Engineer: The target is LptC, the periplasmic protein of the LPS export ABC transporter, from Flavobacteriaceae.

Target sequence: MKLSYNIYLKTVAILFATVFFSCQDNYDDIKRMQKASIEPAGIAEDINLKHTDSGRVKLHLISKKMLDFSNKEFSHTIFPEGIELHLYDIDDETKETIITADYAITYDKTDLIDLRGNVQITTPEGKKLSAEQLYYDQETEWIFTNHEYKYEGEDGGYNIGKGGFDANSDMSIFSSIDNDGQQYIND

Starting binder: MVLEIDGKPVRVYEKDDGTVVFVLSDEEDAPEPDPDYSEEQVRRFVLSAFLSADSAEFEARLR

Computed backbone of the complex, before any changes:
Amino acid sequence: MKLSYNIYLKTVAILFATVFFSCQDNYDDIKRMQKASIEPAGIAEDINLKHTDSGRVKLHLISKKMLDFSNKEFSHTIFPEGIELHLYDIDDETKETIITADYAITYDKTDLIDLRGNVQITTPEGKKLSAEQLYYDQETEWIFTNHEYKYEGEDGGYNIGKGGFDANSDMSIFSSIDNDGQQYIND
Amino acid sequence: MVLEIDGKPVRVYEKDDGTVVFVLSDEEDAPEPDPDYSEEQVRRFVLSAFLSADSAEFEARLR
Repeated sequence: MKLSYNIYLKTVAILFATVFFSCQDNYDDIKRMQKASIEPAGIAEDINLKHTDSGRVKLHLISKKMLDFSNKEFSHTIFPEGIELHLYDIDDETKETIITADYAITYDKTDLIDLRGNVQITTPEGKKLSAEQLYYDQETEWIFTNHEYKYEGEDGGYNIGKGGFDANSDMSIFSSIDNDGQQYIND
Repeated sequence: MVLEIDGKPVRVYEKDDGTVVFVLSDEEDAPEPDPDYSEEQVRRFVLSAFLSADSAEFEARLR
């Protein structure tokens, strides 16, 4: 066993030197290979997606750009130029919650949308919420985060939650994880 | 030719302005699918919830 470690050291050194030796003249080739390993499998622009369930529009997704990384072992999709979600009331499609964010990630294994950057929620009753990050679960139709949020009720009262919240899509059911200040909750 | 993904029909067509449309629907009046698209290409752009909906429509310009 120890008899072979000099061979291993020479093999490792040759491989290491080969990489470094090539880097001086082939830096662009290495950059292209690294870029290719991070390049998306697909690019889409001007995205408009609607989901209908039981004859009613349930979700409408709008975005300028979508990058698909289904070529990765942990497949995901990103929306690097922002996203707008319209979540429709099950009984009245004229009532909608609108969620906007600067960036979003979706994962192929889950129904979660990870929303990031200036996340804003507006409900049909005029409730508003802002946070730097939250999740929307498409399967359960719930919104949640463990990040700080600012909530503004329809009457203009507001609270800041430090530990996150969970809520249904119109925030008629709302639970704060860390109760700092007053919360407006409609059951 | 109609693509079948997870046992569901997905129709693909292109509008005059170059927008590509993917439609999950049981309706027979759906536009004729574009045969140049594969199941892998369609899955690339649809969200995981697209195939679980009763019907869905995705529109985009593809690159």

Analyst: All structures and binding effects here are model predictions, and experiments might show something different.

Engineer: Round 1 makes F45->E and F58->Y in the starting binder, our baseline. Which is predicted to bind more tightly?

Analyst: The baseline, by far. Binder F45, on the helix, lies against target G42, I43, A44 and M66, while F58, on the binding strand, meets target I47, L49 and M66. The variant has no reliable placement. A charge and a hydroxyl probably suit this greasy surface poorly, though their effects can't be separated.

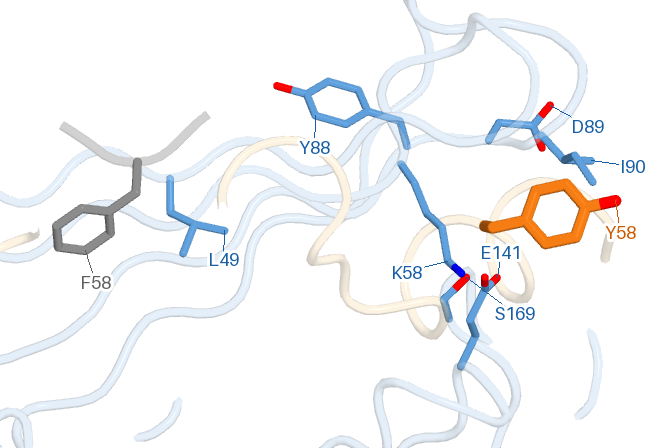
Binder F58->Y overlaid on the baseline pose near target L49, K58 and Y88, with the old side chain gray, the new one orange and target residues blue. Throughout, dashed lines are the polar contacts of just the one model drawn; the text goes by what most predictions agree on, which may be fewer bonds.

Engineer: Any binding benefit from L47->Q with F58->N?

Analyst: None; they are a large predicted liability. Binder L47 touches target L49, which F58 also covers, and the variant finds no dependable binding mode. Small or polar amides are plausibly poor replacements for that hydrophobic cover.

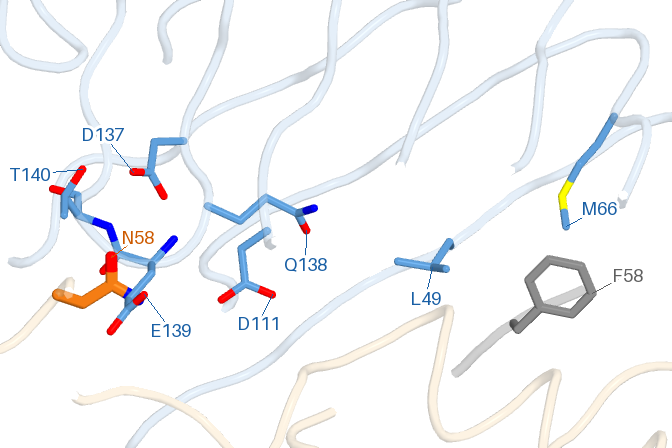
Binder F58->N overlaid on the baseline pose, with target L49, M66 and D111.

Engineer: Do I5->V and R44->H favor or disfavor binding?

Analyst: They favor it in the predictions, and become the baseline. Binder position 5 makes no lasting target contact either way. On the helix, R44 rests against target A41 and D68, whereas H44 hydrogen-bonds to D68, S70 and the A41 backbone. The compact ring may fit this polar spot better, though I5->V could contribute. Binder L47 lets go of target L49, and D54 loses a hydrogen bond to target S54.

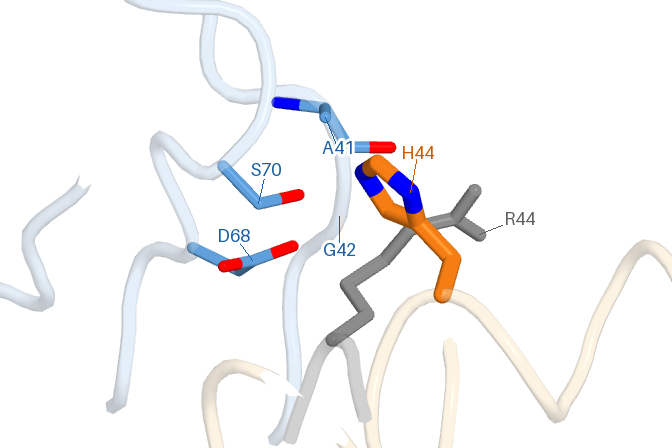
Binder R44->H with target A41, G42, D68 and S70.

Engineer: Compare the variant carrying H44->R, A49->H, L51->F and S52->N with that baseline.

Analyst: The baseline is predicted to bind more tightly, and stays. Among these helix positions, R44 merely leans on target S70, giving up the histidine's hydrogen bonds. H49 reaches target M66, T77 and H51, F51 only grazes target D111, and N52 keeps the serine's bond to D111. Binder F45 loses target G42 and I43, so the helix may sit less well.

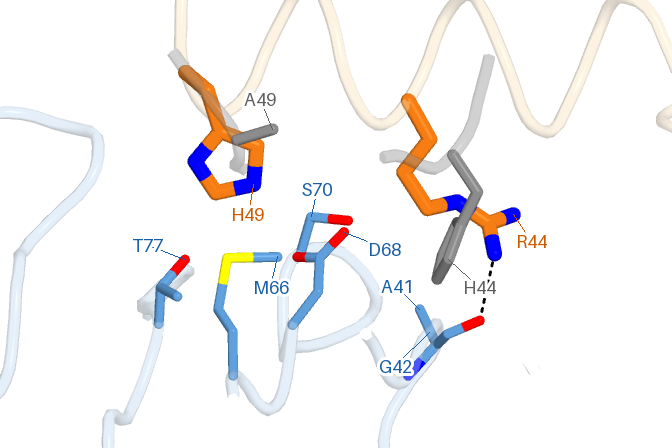
Binder A49->H and H44->R with target A41, M66, D68, S70 and T77.

Engineer: Is anything gained from A49->H with E57->K?

Analyst: No, the predicted loss is large. On the strand, K57 keeps the backbone pairing with target K50, although it puts like charges near each other. Binder A49 only brushes target L49; H49 again reaches target M66 and H51, while F45 again loses G42 and I43. Binder H44 also leaves target A41. I suspect bulk at 49 displaces the helix.

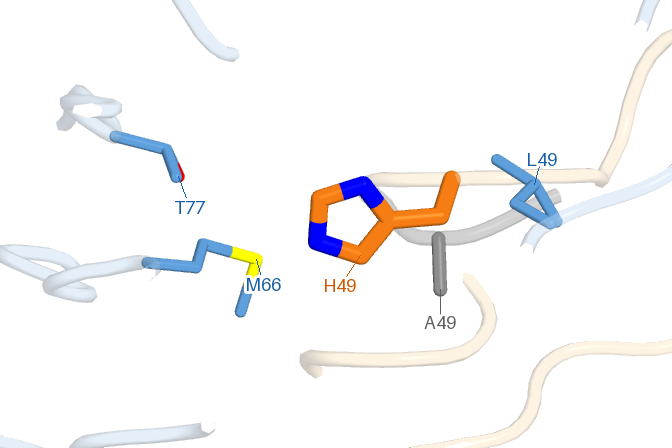
Binder A49->H, with the old binder overlaid on the new pose, beside target L49, M66 and T77.

Engineer: How do H44->R and F58->L affect binding?

Analyst: They strongly disfavor it in the model, leaving no trustworthy pose. They remove the histidine that bonds to target A41, D68 and S70, and the ring covering target I47, L49 and M66. Leucine is hydrophobic too, so shape may matter at 58, but the reversion at 44 confounds that reading.

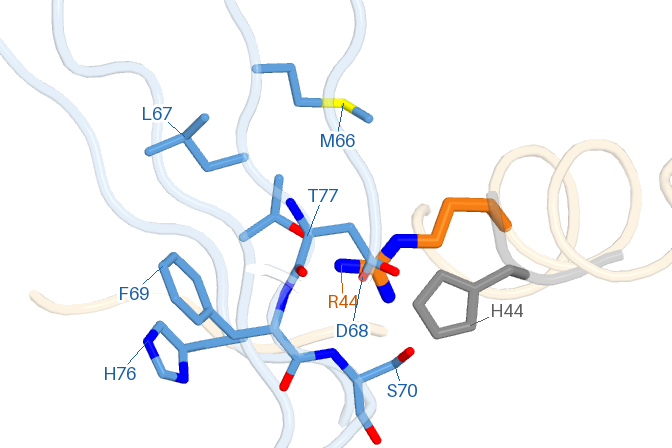
Binder H44->R overlaid on the baseline pose, with target M66, D68 and S70.

Engineer: Which should bind more tightly, the baseline or a variant with L47->M and E57->G?

Analyst: The baseline, by a wide predicted margin; the variant's placement is uncertain. Binder L47 only skims target D108, while E57 pairs with the backbone of target K50. Glycine can make those bonds too, but its flexibility may weaken the strand.

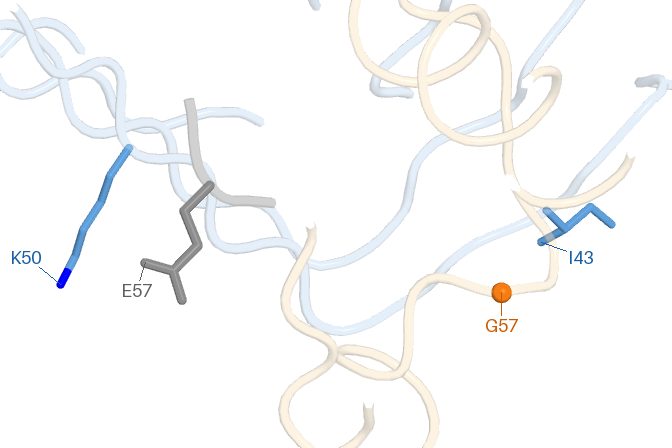
Binder E57->G overlaid on the baseline pose, with target I43 and K50.

Engineer: Any benefit from S48->P, S52->F, S55->L and E57->T together?

Analyst: None; the set is predicted to be very costly. Binder P48 touches target T77 but loses the serine's hydrogen bond to D68. F52 trades a bond to target D111 for contact with I113 and Q138, and L55 and T57 keep their backbone pairing with target T52 and K50. Proline, which tends to distort helices, is my main suspect.

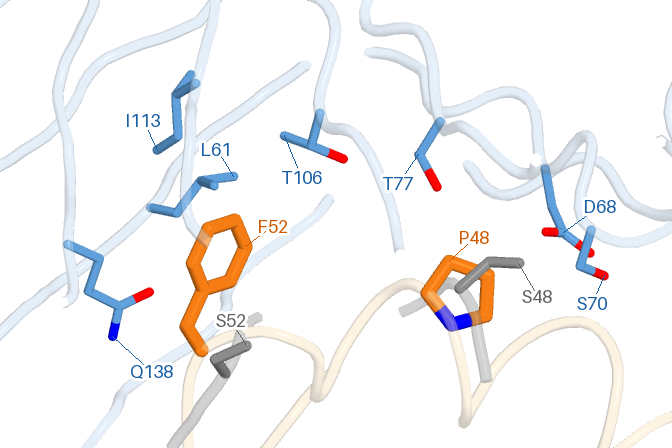
Binder S48->P and S52->F with target D68, T77, I113 and Q138.

Engineer: Do F50->W and R61->G help or hinder?

Analyst: They hinder predicted binding severely, and no convincing complex emerges. Binder F50, on the helix, hardly reaches target L49, while R61 pairs with the backbone of target E45 and lies against D46. Glycine removes a positive charge beside those acids and may loosen the strand; tryptophan might also crowd the binder's fold.

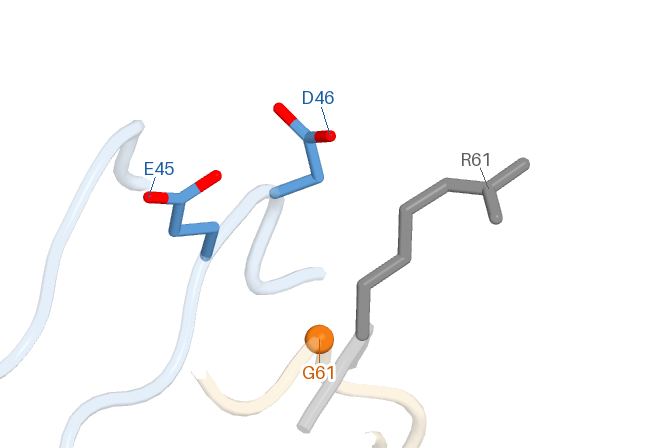
Binder R61->G with target E45 and D46.

Engineer: How does the S48->R, S55->L variant compare with the baseline?

Analyst: The baseline is predicted to bind far more tightly, and the variant can't be placed reliably. Binder S48 hydrogen-bonds to target D68, and S55 pairs with target T52. Arginine might seem a natural partner for aspartate, but may be too long for this spot. Leucine's share is unresolved.

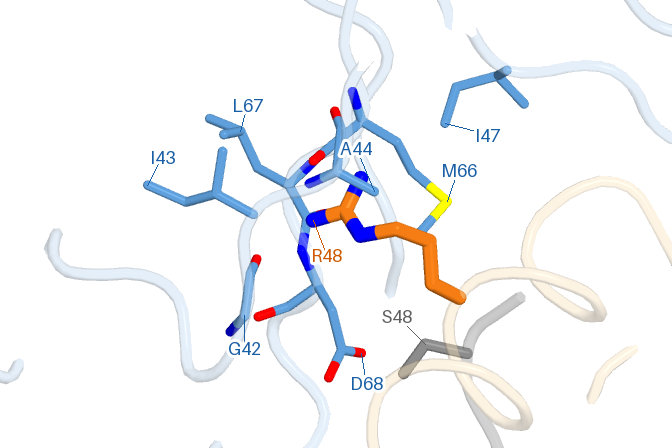
Binder S48->R overlaid on the baseline pose, with target A44, M66 and D68.

Engineer: Any benefit from S52->F, S55->R, A56->F and E57->T?

Analyst: Yes, a predicted benefit, and all four enter the baseline. Binder F52 gives up the serine's bond to target D111 and nestles among target L49, L61, F79, T106 and I113. On the strand, R55 and T57 preserve the backbone pairing, and F56, like the alanine, makes only glancing contact. Binder L51 gains a backbone hydrogen bond to target Q138, and D54 no longer sits close to the like-charged target D53.

Filling that hydrophobic pocket is a plausible explanation, but it isn't isolated. F52 also appears in the losing set with P48, where it reaches less of the pocket, so context seems to matter.

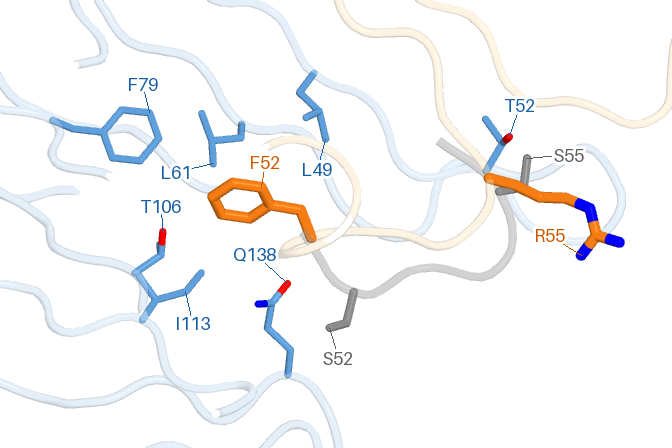
Binder S52->F and S55->R with target L49, T52, L61, F79, T106 and I113.

Engineer: Do S48->Y and A53->G favor or disfavor binding?

Analyst: They disfavor it in the predictions, so neither is kept. Binder S48 hydrogen-bonds to target D68 and T77. Y48 instead spreads across target L49, M66, T77, F79 and T106, bonding to T106, while F52 leaves F79 and T106 for target H51 and L59. The rings appear to compete for one pocket. In the loop, G53 loses most of the alanine's contact with target H51.

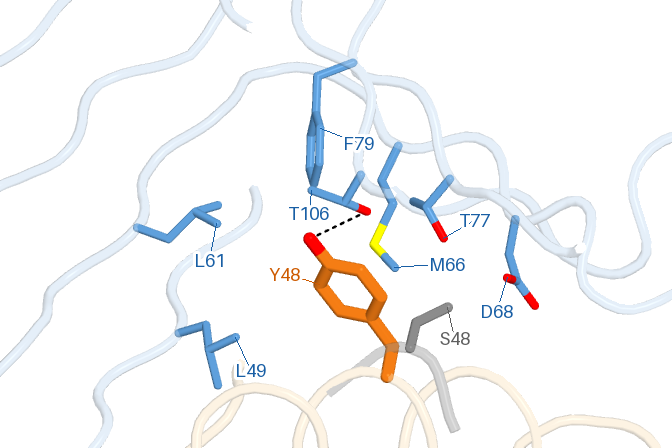
Binder S48->Y with target L49, M66, D68, T77, F79 and T106.

Engineer: Compare F52->L plus F58->Y with the baseline. Which binds more tightly?

Analyst: The baseline, with a large predicted lead; the variant has no credible pose. Both binder rings normally meet target L49. Leucine may underfill the pocket around target F79 and I113, and tyrosine brings a hydroxyl to the patch at I47 and M66. Either could be responsible.

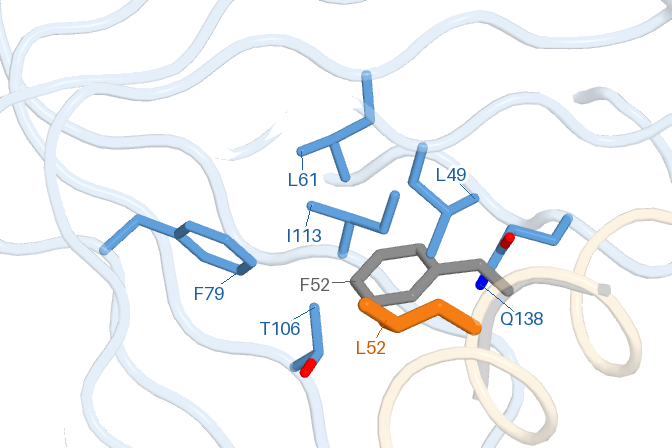
Binder F52->L overlaid on the baseline pose, with target L49, L61, F79 and I113.

Engineer: Is there any benefit from E32->G with A53->G?

Analyst: No predicted benefit and no harm, so the baseline stays. Binder loop position 32 has no persistent target contact. G53 again loosens its touch on target H51, while R55 gains a backbone hydrogen bond there. This tolerance suggests that S48->Y causes the loss when paired with A53->G.

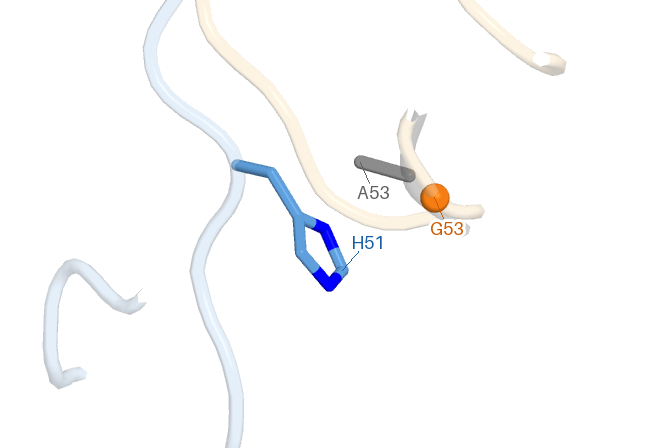
Binder A53->G with target H51.

Engineer: What do E28->P and Q41->E do to binding?

Analyst: They strongly disfavor it, as modelled. Neither binder position, 28 in a loop or 41 in the helix, holds a target contact before or after, so the contacts don't explain this result.

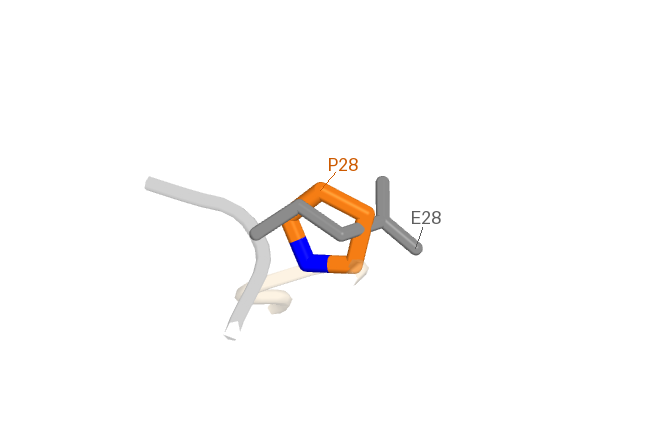
Binder E28->P, with no target residue near enough to draw.

Engineer: Which binds more tightly, the baseline or a variant with L24->F, A49->V, L51->R and T57->E?

Analyst: The baseline is predicted to, by far. Binder position 24, in another strand, stays off the target, and E57 keeps the pairing with target K50. V49 reaches target M66. R51 stays against target D108 and bonds to its backbone, but the bond to Q138 goes. Binder R61 gains a salt bridge to target D46, yet R63 nears the like-charged target K65 and F52 loses target F79. A shifted helix could explain the loss, with no single substitution implicated.

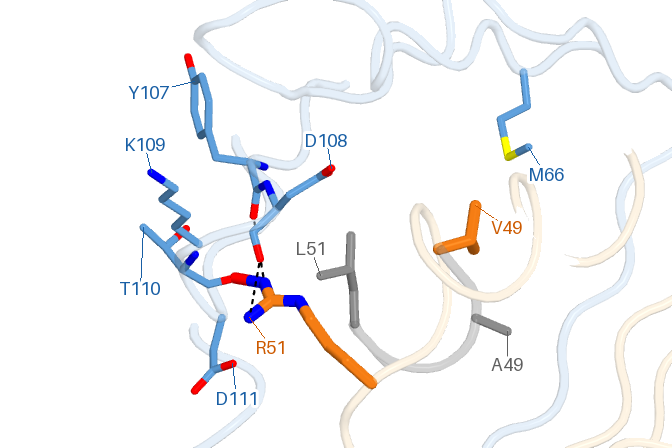
Binder L51->R and A49->V, with the old binder overlaid on the new pose, beside target M66, Y107 and D108.

Engineer: Which design is best overall?

Analyst: The one carrying I5->V, R44->H, S52->F, S55->R, A56->F and E57->T. It is predicted to bind far better than the start, with a confidently modelled interface.

Final binder: MVLEVDGKPVRVYEKDDGTVVFVLSDEEDAPEPDPDYSEEQVRHFVLSAFLFADRFTFEARLR

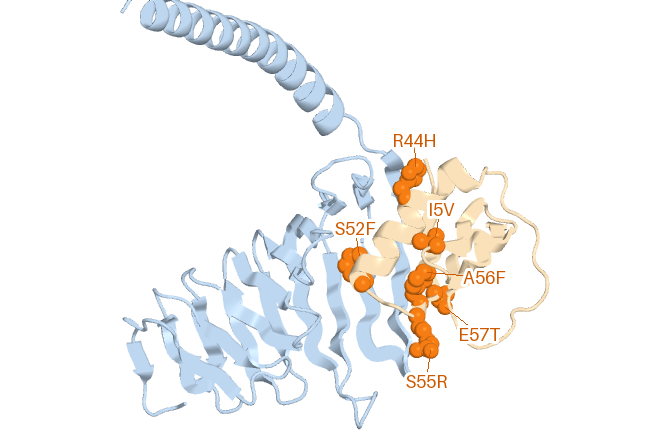
The whole final complex, with the target pale blue, the binder pale orange and side chains that differ from the start as orange spheres.

Engineer: What does this target want from a binder?

Analyst: The predictions favor a strand and a helix working together. Binder residues 55, 57, 59, 61 and 63 pair through their backbones with target T52, K50, N48, E45 and I43, with arginines at 61 and 63 beside target D46 and E45. Phenylalanines supply the hydrophobic contact: binder F45 over target G42 to A44 and M66, F58 over I47, L49 and M66, and F52 in the pocket around L61, F79 and I113.

They also favor a small hydrogen-bonding serine at binder 48, by target D68 and T77, alanine at 49, and histidine at 44, though its hydrogen bonds don't persist in the final model. They disfavor bulk at 48 or 49, proline in the helix, glycine in the pairing strand and replacement of those phenylalanines. Because the substitutions come in groups, each of these preferences remains an inference.